Replacements in an antibody Fv designed against a Xanthobacter carboxymuconolactone decarboxylase family protein

Target sequence: MGKAVSRSDPFNAPIQKMLAEHIWEDVWSRSELSPKLRSIVVIAFLIALDKPEELALHLRAALGNGCSVEELREVMIQAIAYCGAPTALAAIRVSNSVLRSEIVAMREQG

Starting Fv: VH: QVQLVQSGAEVKKPGSSVKVSCKASGGSIKSANLVFSWVRQAPGQGLEWMGGINANDGKTNYAQKFQGRVTITADESTSTAYMELSSLRSEDTAVYYCARLRPLFYMAVWGQGTTVTVSS VL: DIQMTQSPSSVSTSVGDRVTITCRASQDIHMFLAWYQQKPGKAPKLLIYDANKLQSGVPSRFSGSGSGTDFTLTISTLQPEDFATYYCQQNFNFIYTFGGGTKVDIK

Computed backbone of the complex, before any changes:
Amino acid sequence: MGKAVSRSDPFNAPIQKMLAEHIWEDVWSRSELSPKLRSIVVIAFLIALDKPEELALHLRAALGNGCSVEELREVMIQAIAYCGAPTALAAIRVSNSVLRSEIVAMREQG
Amino acid sequence: QVQLVQSGAEVKKPGSSVKVSCKASGGSIKSANLVFSWVRQAPGQGLEWMGGINANDGKTNYAQKFQGRVTITADESTSTAYMELSSLRSEDTAVYYCARLRPLFYMAVWGQGTTVTVSS
Amino acid sequence: DIQMTQSPSSVSTSVGDRVTITCRASQDIHMFLAWYQQKPGKAPKLLIYDANKLQSGVPSRFSGSGSGTDFTLTISTLQPEDFATYYCQQNFNFIYTFGGGTKVDIK
Repeated sequence: MGKAVSRSDPFNAPIQKMLAEHIWEDVWSRSELSPKLRSIVVIAFLIALDKPEELALHLRAALGNGCSVEELREVMIQAIAYCGAPTALAAIRVSNSVLRSEIVAMREQG
Repeated sequence: QVQLVQSGAEVKKPGSSVKVSCKASGGSIKSANLVFSWVRQAPGQGLEWMGGINANDGKTNYAQKFQGRVTITADESTSTAYMELSSLRSEDTAVYYCARLRPLFYMAVWGQGTTVTVSS
Repeated sequence: DIQMTQSPSSVSTSVGDRVTITCRASQDIHMFLAWYQQKPGKAPKLLIYDANKLQSGVPSRFSGSGSGTDFTLTISTLQPEDFATYYCQQNFNFIYTFGGGTKVDIK
């Protein structure tokens, strides 16, 4: 884990603005799916597309949107069947890193 | 766009309580946009996170410093969050801000602030 | 609670200078860091989210970098409107801790 390169440079700044202003506000404001369900959907896409940086962000966001760590485990299990084991294991490694405290708490409860 | 409008300034005596409101209005308001935080700033000091609420499920989190003294609530029907701070002391004199969090939980929209003065 | 240590606490500088502000987290917070600007008498304004992503309407002279425990906000060519206090804030857990702030003043 090294230091990330800034995405605020002149090439990236207008793109980040478009994404933040229009996609986040337009999609996430829609009420037909709850924020919890939208988090599960986006996590499934990020697993299938093998996008670990964005997956890490959305795993934490999913907890804030009401997903349990047990529910996120079930998404990973389902990914084995539909995305293949190597893709699912990559996502599981991201989960082990960004959800470490919650995973430890599960073991202490069990 | 969405705006946060807070209740007016308050002058309180030590030992009393204060309840500040924060109403989300304007733009397209959805349940996903009802995650609120409260942040205070004493004169000449930095920002201090107090707590927050996800109005969708009523879940609250509080900073350890304020646990037991702060109560944060929300009314989904009016898109309004409330913060109540009890057992006021002079060091609670501050500007109190509310902020609305986007799905990745950063504070994109802030209220104008509510000045609370605690004096005898 | 995750502690956020910001340095320097203040800097005196001139228009046109490059300004670097650092923030250190007491534990690994991955990319879950935001930067805010606050001018006197006003509410804070979001500048950077997810460590390095520029909020809409923020000039490109602002940039963020870092991950894990060490983060940097850079103003490449300071403008008169950039004199303000800057705060980092972690959003890794549900206790959203701020750094102590860095005041950027005119020299």

The site on this carboxymuconolactone decarboxylase family protein was largely helical. Binder residues carry the prefix H: (heavy chain) or L: (light chain), target residues carry none, and numbering is sequential along each chain. All structures and binding effects were computed rather than measured, and may be mistaken.

In the starting design, which was the first parent sequence, CDR-H3 lay against Trp24, Trp28, His58, Ala61 and Gly64. The light chain covered Leu57, Arg60, Leu63, Gly64 and Val98, mostly with phenylalanines. Salt bridges joined H:Arg100 to Glu25 and L:Lys53 to Glu54.

The first variant, with asparagine in place of both H:Phe105 and L:Asp28 and tyrosine in place of L:Phe32, was predicted to bind far worse. H:Asn105 lost the ring's packing against Ala61 and Gly64. L:Tyr32 hydrogen-bonded to the Ala56 backbone but left Val98, and L:28 had no lasting contact as either residue. Lost nonpolar packing may have outweighed the new contacts, which included some elsewhere in the interface.

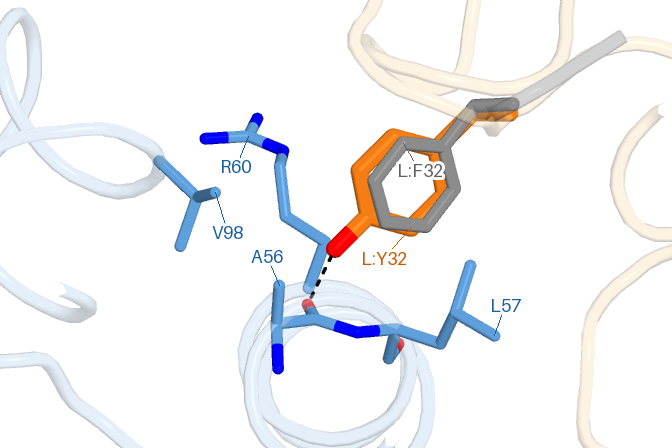
Tyrosine (orange) in place of L:Phe32 (gray), with target residues Ala56, Leu57, Arg60 and Val98 in blue. These views use one predicted model apiece and draw its polar contacts as dashes; the text counts only contacts that most of the models share.

Asparagine in place of H:Asp57, glutamate in place of L:Phe92 and leucine in place of L:Asn93 were expected to give a much weaker binder. No reliable bound arrangement emerged. Of the original residues, only L:Phe92 had made substantial contact, lying against Arg60 and hydrogen-bonding to it through its own backbone. Losing that ring was a plausible cause, even though glutamate complements arginine in charge.

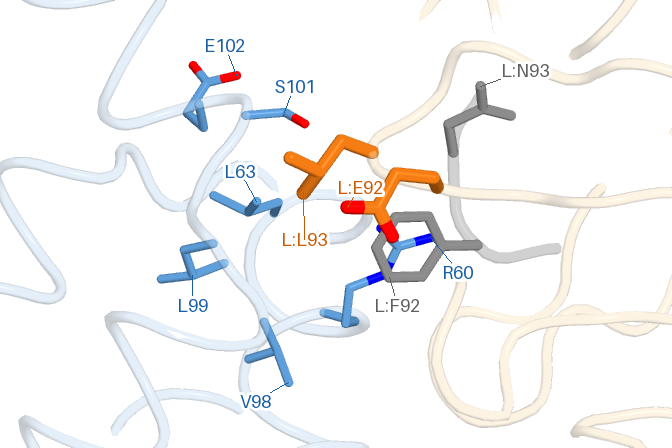
Glutamate in place of L:Phe92 and leucine in place of L:Asn93, with Arg60, Leu63 and Val98.

With leucine in place of L:Tyr49 and isoleucine in place of L:Phe94, the Fv was predicted to bind worse. The framework tyrosine had only grazed Gln16, whereas L:Phe94 in CDR-L3 had rested on Leu63 and Gly64. Neither new residue held a contact and the Fv shifted, suggesting that branched side chains lacked the reach of the rings.

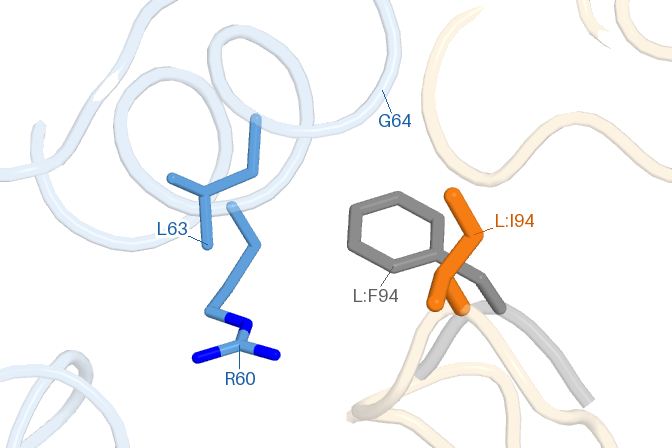
Isoleucine in place of L:Phe94, with Arg60, Leu63 and Gly64.

Asparagine in place of H:Phe105, this time alone, was expected to make a weaker binder. Contact with Ala61 and Gly64 again disappeared. Such small residues leave a helix surface open to a flat ring, and a short polar amide probably could not cover it.

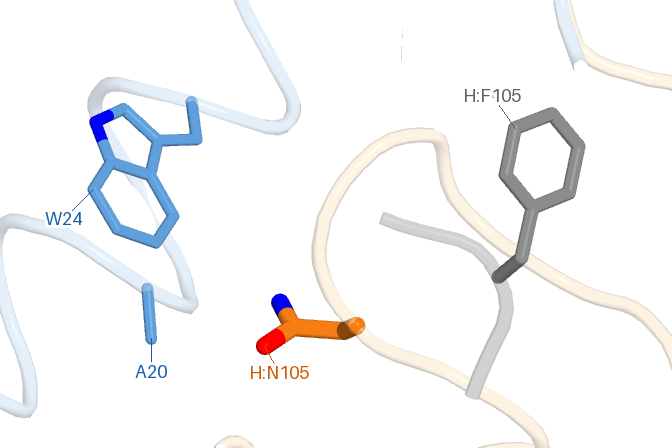
Asparagine in place of H:Phe105, with Ala20 and Trp24, the old binder superimposed on the new pose.

A variant carrying aspartate in place of H:Asn54, serine in place of H:Arg100 and leucine in place of L:Phe32 was predicted to bind worse. It lost the hydrogen bond from H:54 to the Gly64 backbone and the salt bridge from H:100 to Glu25. L:Leu32 kept Leu57 and Arg60 but not Val98, and the Fv moved. Any of these losses could have contributed.

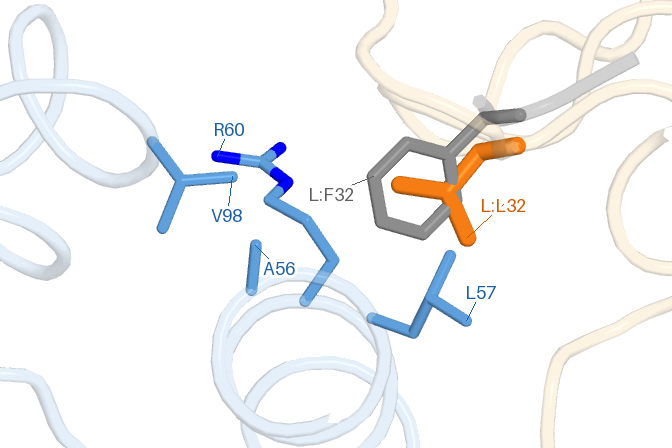
Leucine in place of L:Phe32, with Ala56, Leu57, Arg60 and Val98.

Threonine in place of H:Arg100 together with tyrosine in place of L:Phe32 was expected to yield a far weaker binder. The complex could not be modelled with confidence. Threonine removed the charge that had paired with Glu25, and tyrosine added a hydroxyl to a ring lying against Leu57, Arg60 and Val98, but their effects could not be separated.

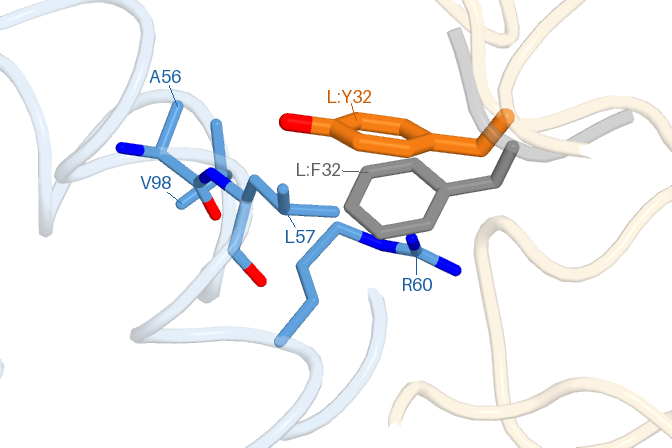
Tyrosine in place of L:Phe32, with Ala56, Leu57, Arg60 and Val98.

Methionine in place of L:Phe32 and leucine in place of L:Asp50 gave a variant predicted to bind worse. L:Met32 touched Ala56, Leu57 and Arg60 but not Val98, while L:Leu50 met Leu57 as the aspartate had. The Fv settled differently, perhaps because a flexible chain braced CDR-L1 less well than a rigid ring.

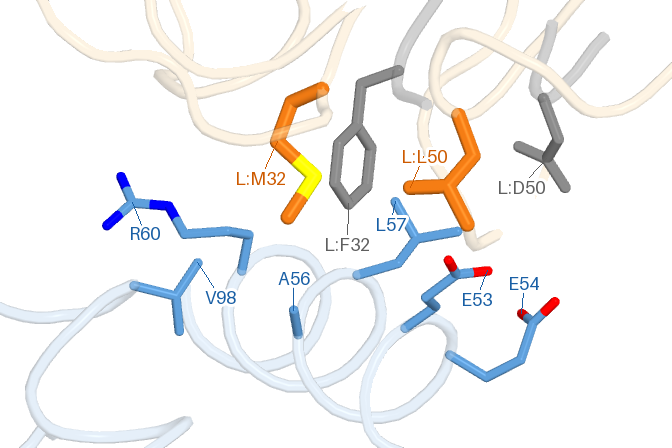
Methionine in place of L:Phe32 and leucine in place of L:Asp50, with Ala56, Leu57, Arg60 and Val98.

The next variant had glutamine in place of H:Arg102 and threonine in place of both L:Tyr49 and L:Ser56, and was predicted to bind about as well as the parent sequence. All the original residues had made only glancing contact. H:Gln102 hydrogen-bonded to Glu25 and L:Thr56 leaned on Lys17, while L:Thr49 held no contact. These additions brought no evident net benefit, and the replacements were not kept.

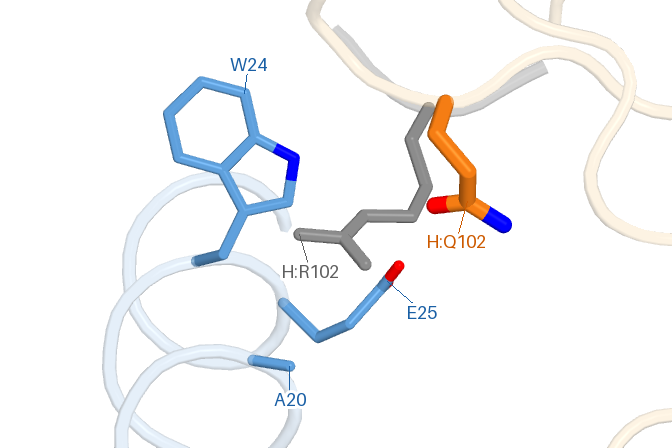
Glutamine in place of H:Arg102, with Ala20, Trp24 and Glu25.

Glycine in place of L:Ser56 left predicted binding essentially unchanged. This CDR-L2 serine had brushed Lys17 and Glu21, and glycine still brushed Lys17, so the side chain appeared to contribute little. The parent sequence was retained.

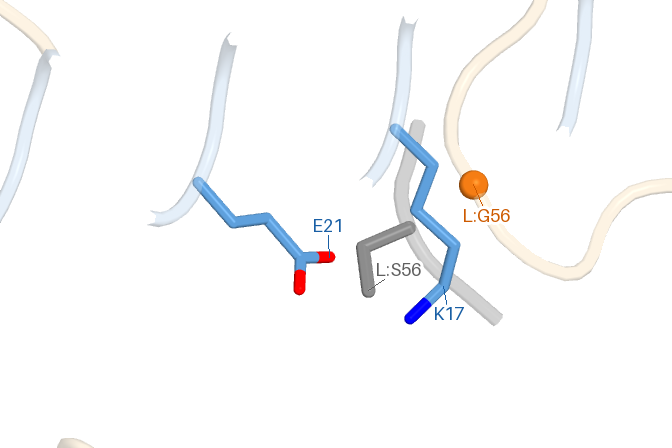
Glycine in place of L:Ser56, with Lys17 and Glu21.

With isoleucine in place of H:Ala32, leucine in place of H:Pro103 and valine in place of L:Phe94, the Fv was expected to be a much weaker binder. It found no dependable placement on the target. H:Ala32 had skimmed Trp28 and Pro35, H:Pro103 had lain against Trp24 and Trp28, and L:Phe94 had covered Leu63 and Gly64. Crowding at CDR-H1, a poor fit of leucine and loss of the ring were all possible causes.

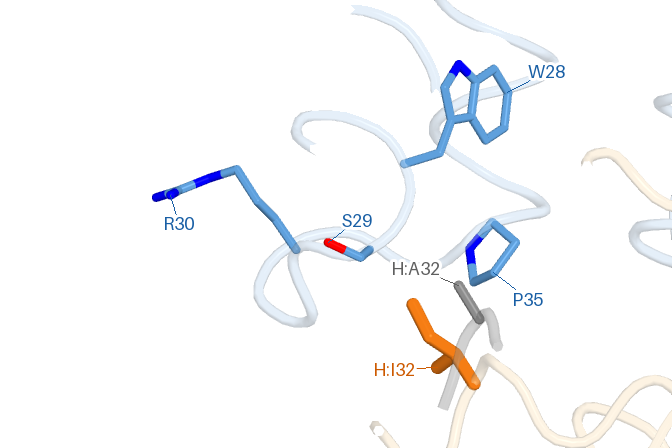
Isoleucine in place of H:Ala32, with Trp28, Ser29, Arg30 and Pro35.

Isoleucine in place of L:Asp50 was expected to give neither a stronger nor a weaker binder. Both residues touched Leu57. L:His30 gained packing against Ser97, but the salt bridge from L:Lys53 to Glu54 was lost. A nonpolar side chain beside Leu57 was apparently not enough, and the starting design remained the parent sequence.

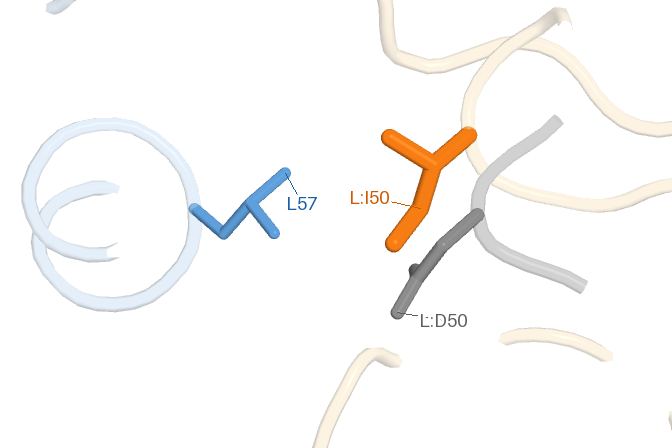
Isoleucine in place of L:Asp50, with Leu57.

A variant with aspartate in place of H:Leu104 and glycine in place of L:Ser56 was predicted to bind better, and became the parent sequence. Since the glycine had been neutral alone, the aspartate was probably responsible. It stayed against Trp24 but gave up the leucine's contact with His58. Hydrogen bonds formed from the H:Pro103 backbone to Asn65 and from L:Tyr49 to Gln16, and L:Lys53 reached Arg7. Meanwhile, the polar links from H:Asn54 to Gly64, H:Arg100 to Glu25 and L:His30 to Ser97 were lost. CDR-H3 may have seated more favorably, but this mixed exchange did not clearly explain the gain.

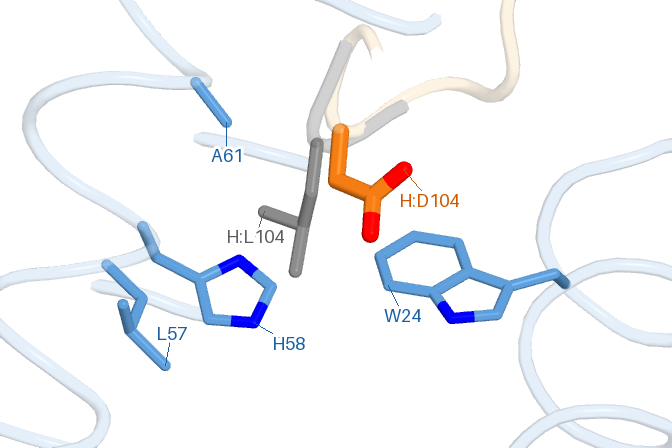
Aspartate in place of H:Leu104, with Trp24, Leu57, His58 and Ala61.

On that background, tyrosine in place of L:Asp50 was expected to make a stronger binder, and was carried forward. Where aspartate had met only Leu57, tyrosine lay against Glu53 and Leu57 and hydrogen-bonded to their backbone. L:Met31 also reached Glu53 and L:His30 regained its bond to Ser97, although L:Tyr49 lost its bond to Gln16. A broad ring bearing a hydroxyl probably suited this helix by combining packing with hydrogen bonding, which isoleucine could not do.

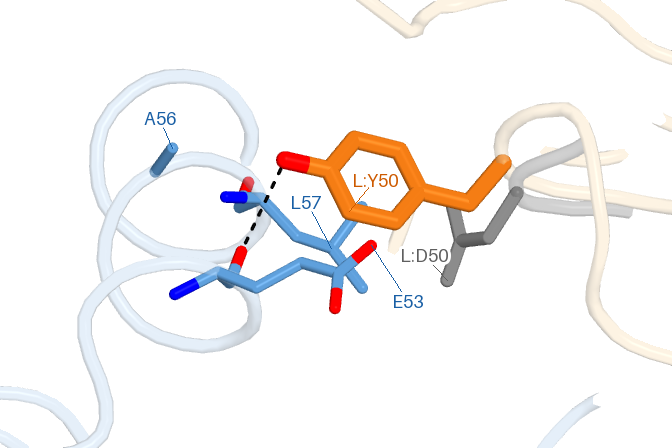
Tyrosine in place of L:Asp50, with Glu53, Ala56 and Leu57.

Phenylalanine in place of H:Pro103, lysine in place of L:Asn52 and threonine in place of L:Asn93 gave a variant predicted to bind better, and all three entered the parent sequence. H:Phe103 preserved the contacts with Trp24, Trp28 and Asn65 and extended to Ser29 and Pro35. L:Lys52 turned a marginal contact with Glu53 into a salt bridge. L:Thr93 lost a faint contact with Arg60, and L:Phe32 no longer reached Val98. Wider aromatic packing and charge pairing were both plausible contributors, but neither was tested alone.

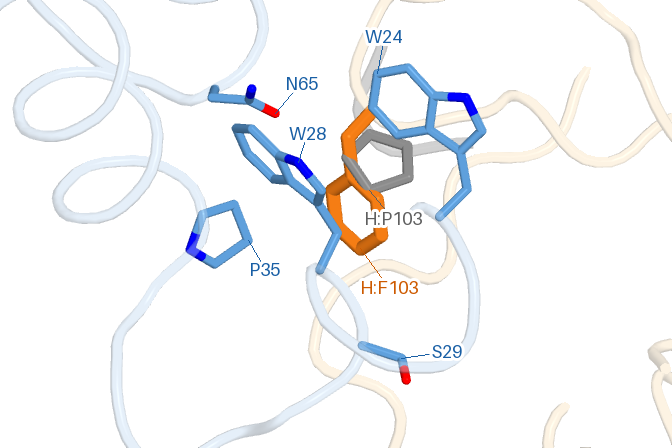
Phenylalanine in place of H:Pro103, with Trp24, Trp28, Ser29, Pro35 and Asn65.

With tryptophan in place of L:Phe32, the Fv was predicted to bind far worse than this parent sequence. The ring still lay on Leu57 and Arg60. Across the interface, however, H:Phe103 lost Ser29 and Pro35 and H:Asp104 lost Trp24, while H:Lys30 picked up Ser29. The bulkier indole may have kept CDR-H3 from seating fully.

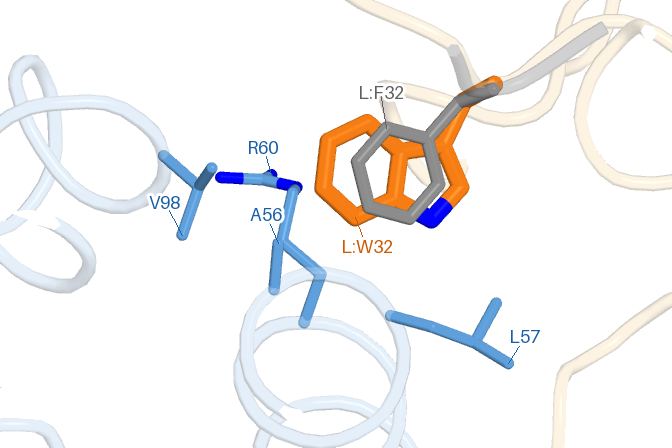
Tryptophan in place of L:Phe32, with Ala56, Leu57, Arg60 and Val98.

Aspartate in place of L:Tyr50, a return to the starting residue, was expected to produce a much weaker binder. No credible bound structure was obtained. This supported the inference that the tyrosine's packing and hydrogen bonding at Glu53 and Leu57 anchored the light chain.

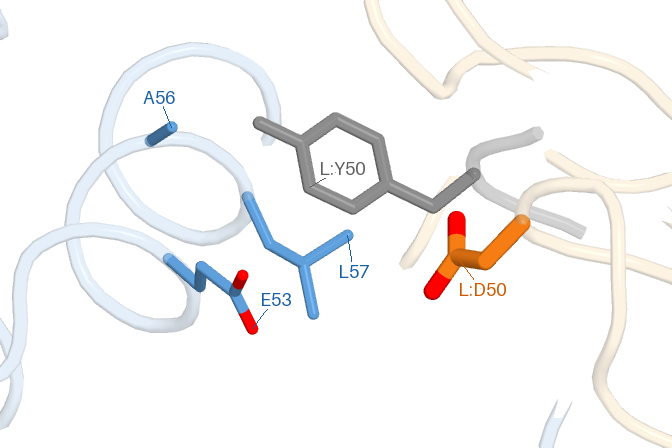
Aspartate in place of L:Tyr50, with Glu53, Ala56 and Leu57.

A variant with arginine in place of L:Phe32 and leucine in place of L:Tyr50 was predicted to bind far worse. L:Arg32 traded packing against Leu57 and Arg60 for a hydrogen bond to the Leu57 backbone, and L:Leu50 kept only nonpolar contact with Leu57. The Fv shifted, breaking the bond from H:Phe103 to Asn65 and parting L:Met31 from Glu53. Loss of both rings, perhaps with repulsion from Arg60, was a likely explanation.

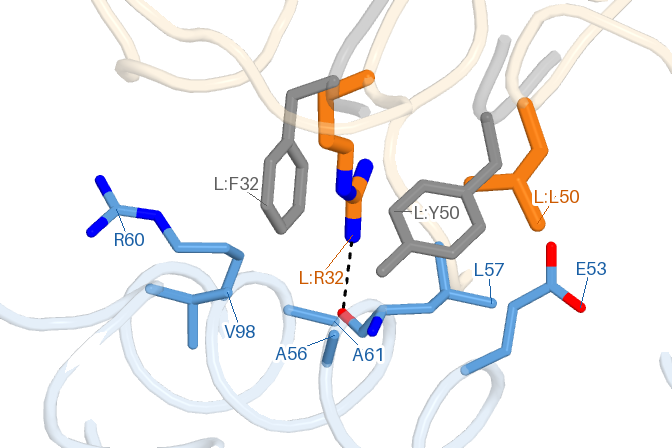
Arginine in place of L:Phe32 and leucine in place of L:Tyr50, with Glu53, Leu57 and Arg60.

The best design overall carried H:Phe103, H:Asp104, L:Tyr50, L:Lys52, L:Gly56 and L:Thr93. It was predicted to bind far better than the starting Fv, and its interface was modelled with confidence.

Final Fv: VH: QVQLVQSGAEVKKPGSSVKVSCKASGGSIKSANLVFSWVRQAPGQGLEWMGGINANDGKTNYAQKFQGRVTITADESTSTAYMELSSLRSEDTAVYYCARLRFDFYMAVWGQGTTVTVSS VL: DIQMTQSPSSVSTSVGDRVTITCRASQDIHMFLAWYQQKPGKAPKLLIYYAKKLQGGVPSRFSGSGSGTDFTLTISTLQPEDFATYYCQQNFTFIYTFGGGTKVDIK

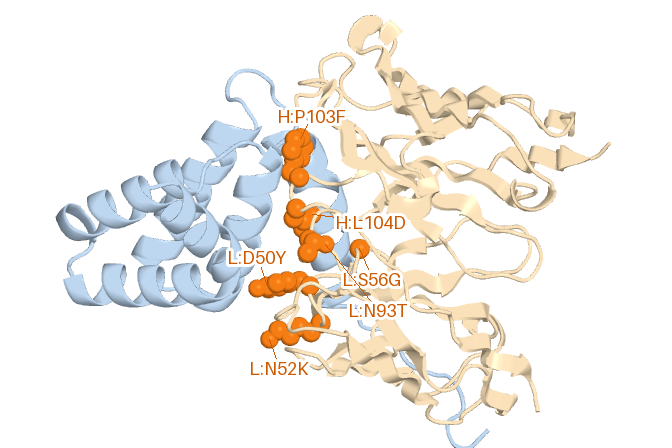
The whole final complex, with the target pale blue, the binder pale orange and side chains that differ from the start as orange spheres.

Overall, the predictions favored aromatic rings laid against the target's helices. Single replacements gave the clearest support to phenylalanine at H:105 over Ala61 and Gly64, tyrosine at L:50 against Glu53 and Leu57, and phenylalanine at L:32 against Leu57 and Arg60. Combined replacements pointed, less certainly, to phenylalanines at H:103 beside Trp24, Trp28 and Pro35, at L:92 on Arg60 and at L:94 on Leu63 and Gly64, and to aspartate over leucine at H:104. The favored design also paired lysines at L:52 and L:53 with Glu53 and Glu54, whereas the choice of small residue at L:56 seemed to matter little.

The predictions argued against exchanging the interface rings for short polar or aliphatic side chains, and against enlarging L:Phe32. Every variant that altered that residue was predicted to bind worse, although only tryptophan was tried alone. New hydrogen bonds did not rescue variants that gave up aromatic packing, so the predictions favored adding polar contacts while keeping those rings in place.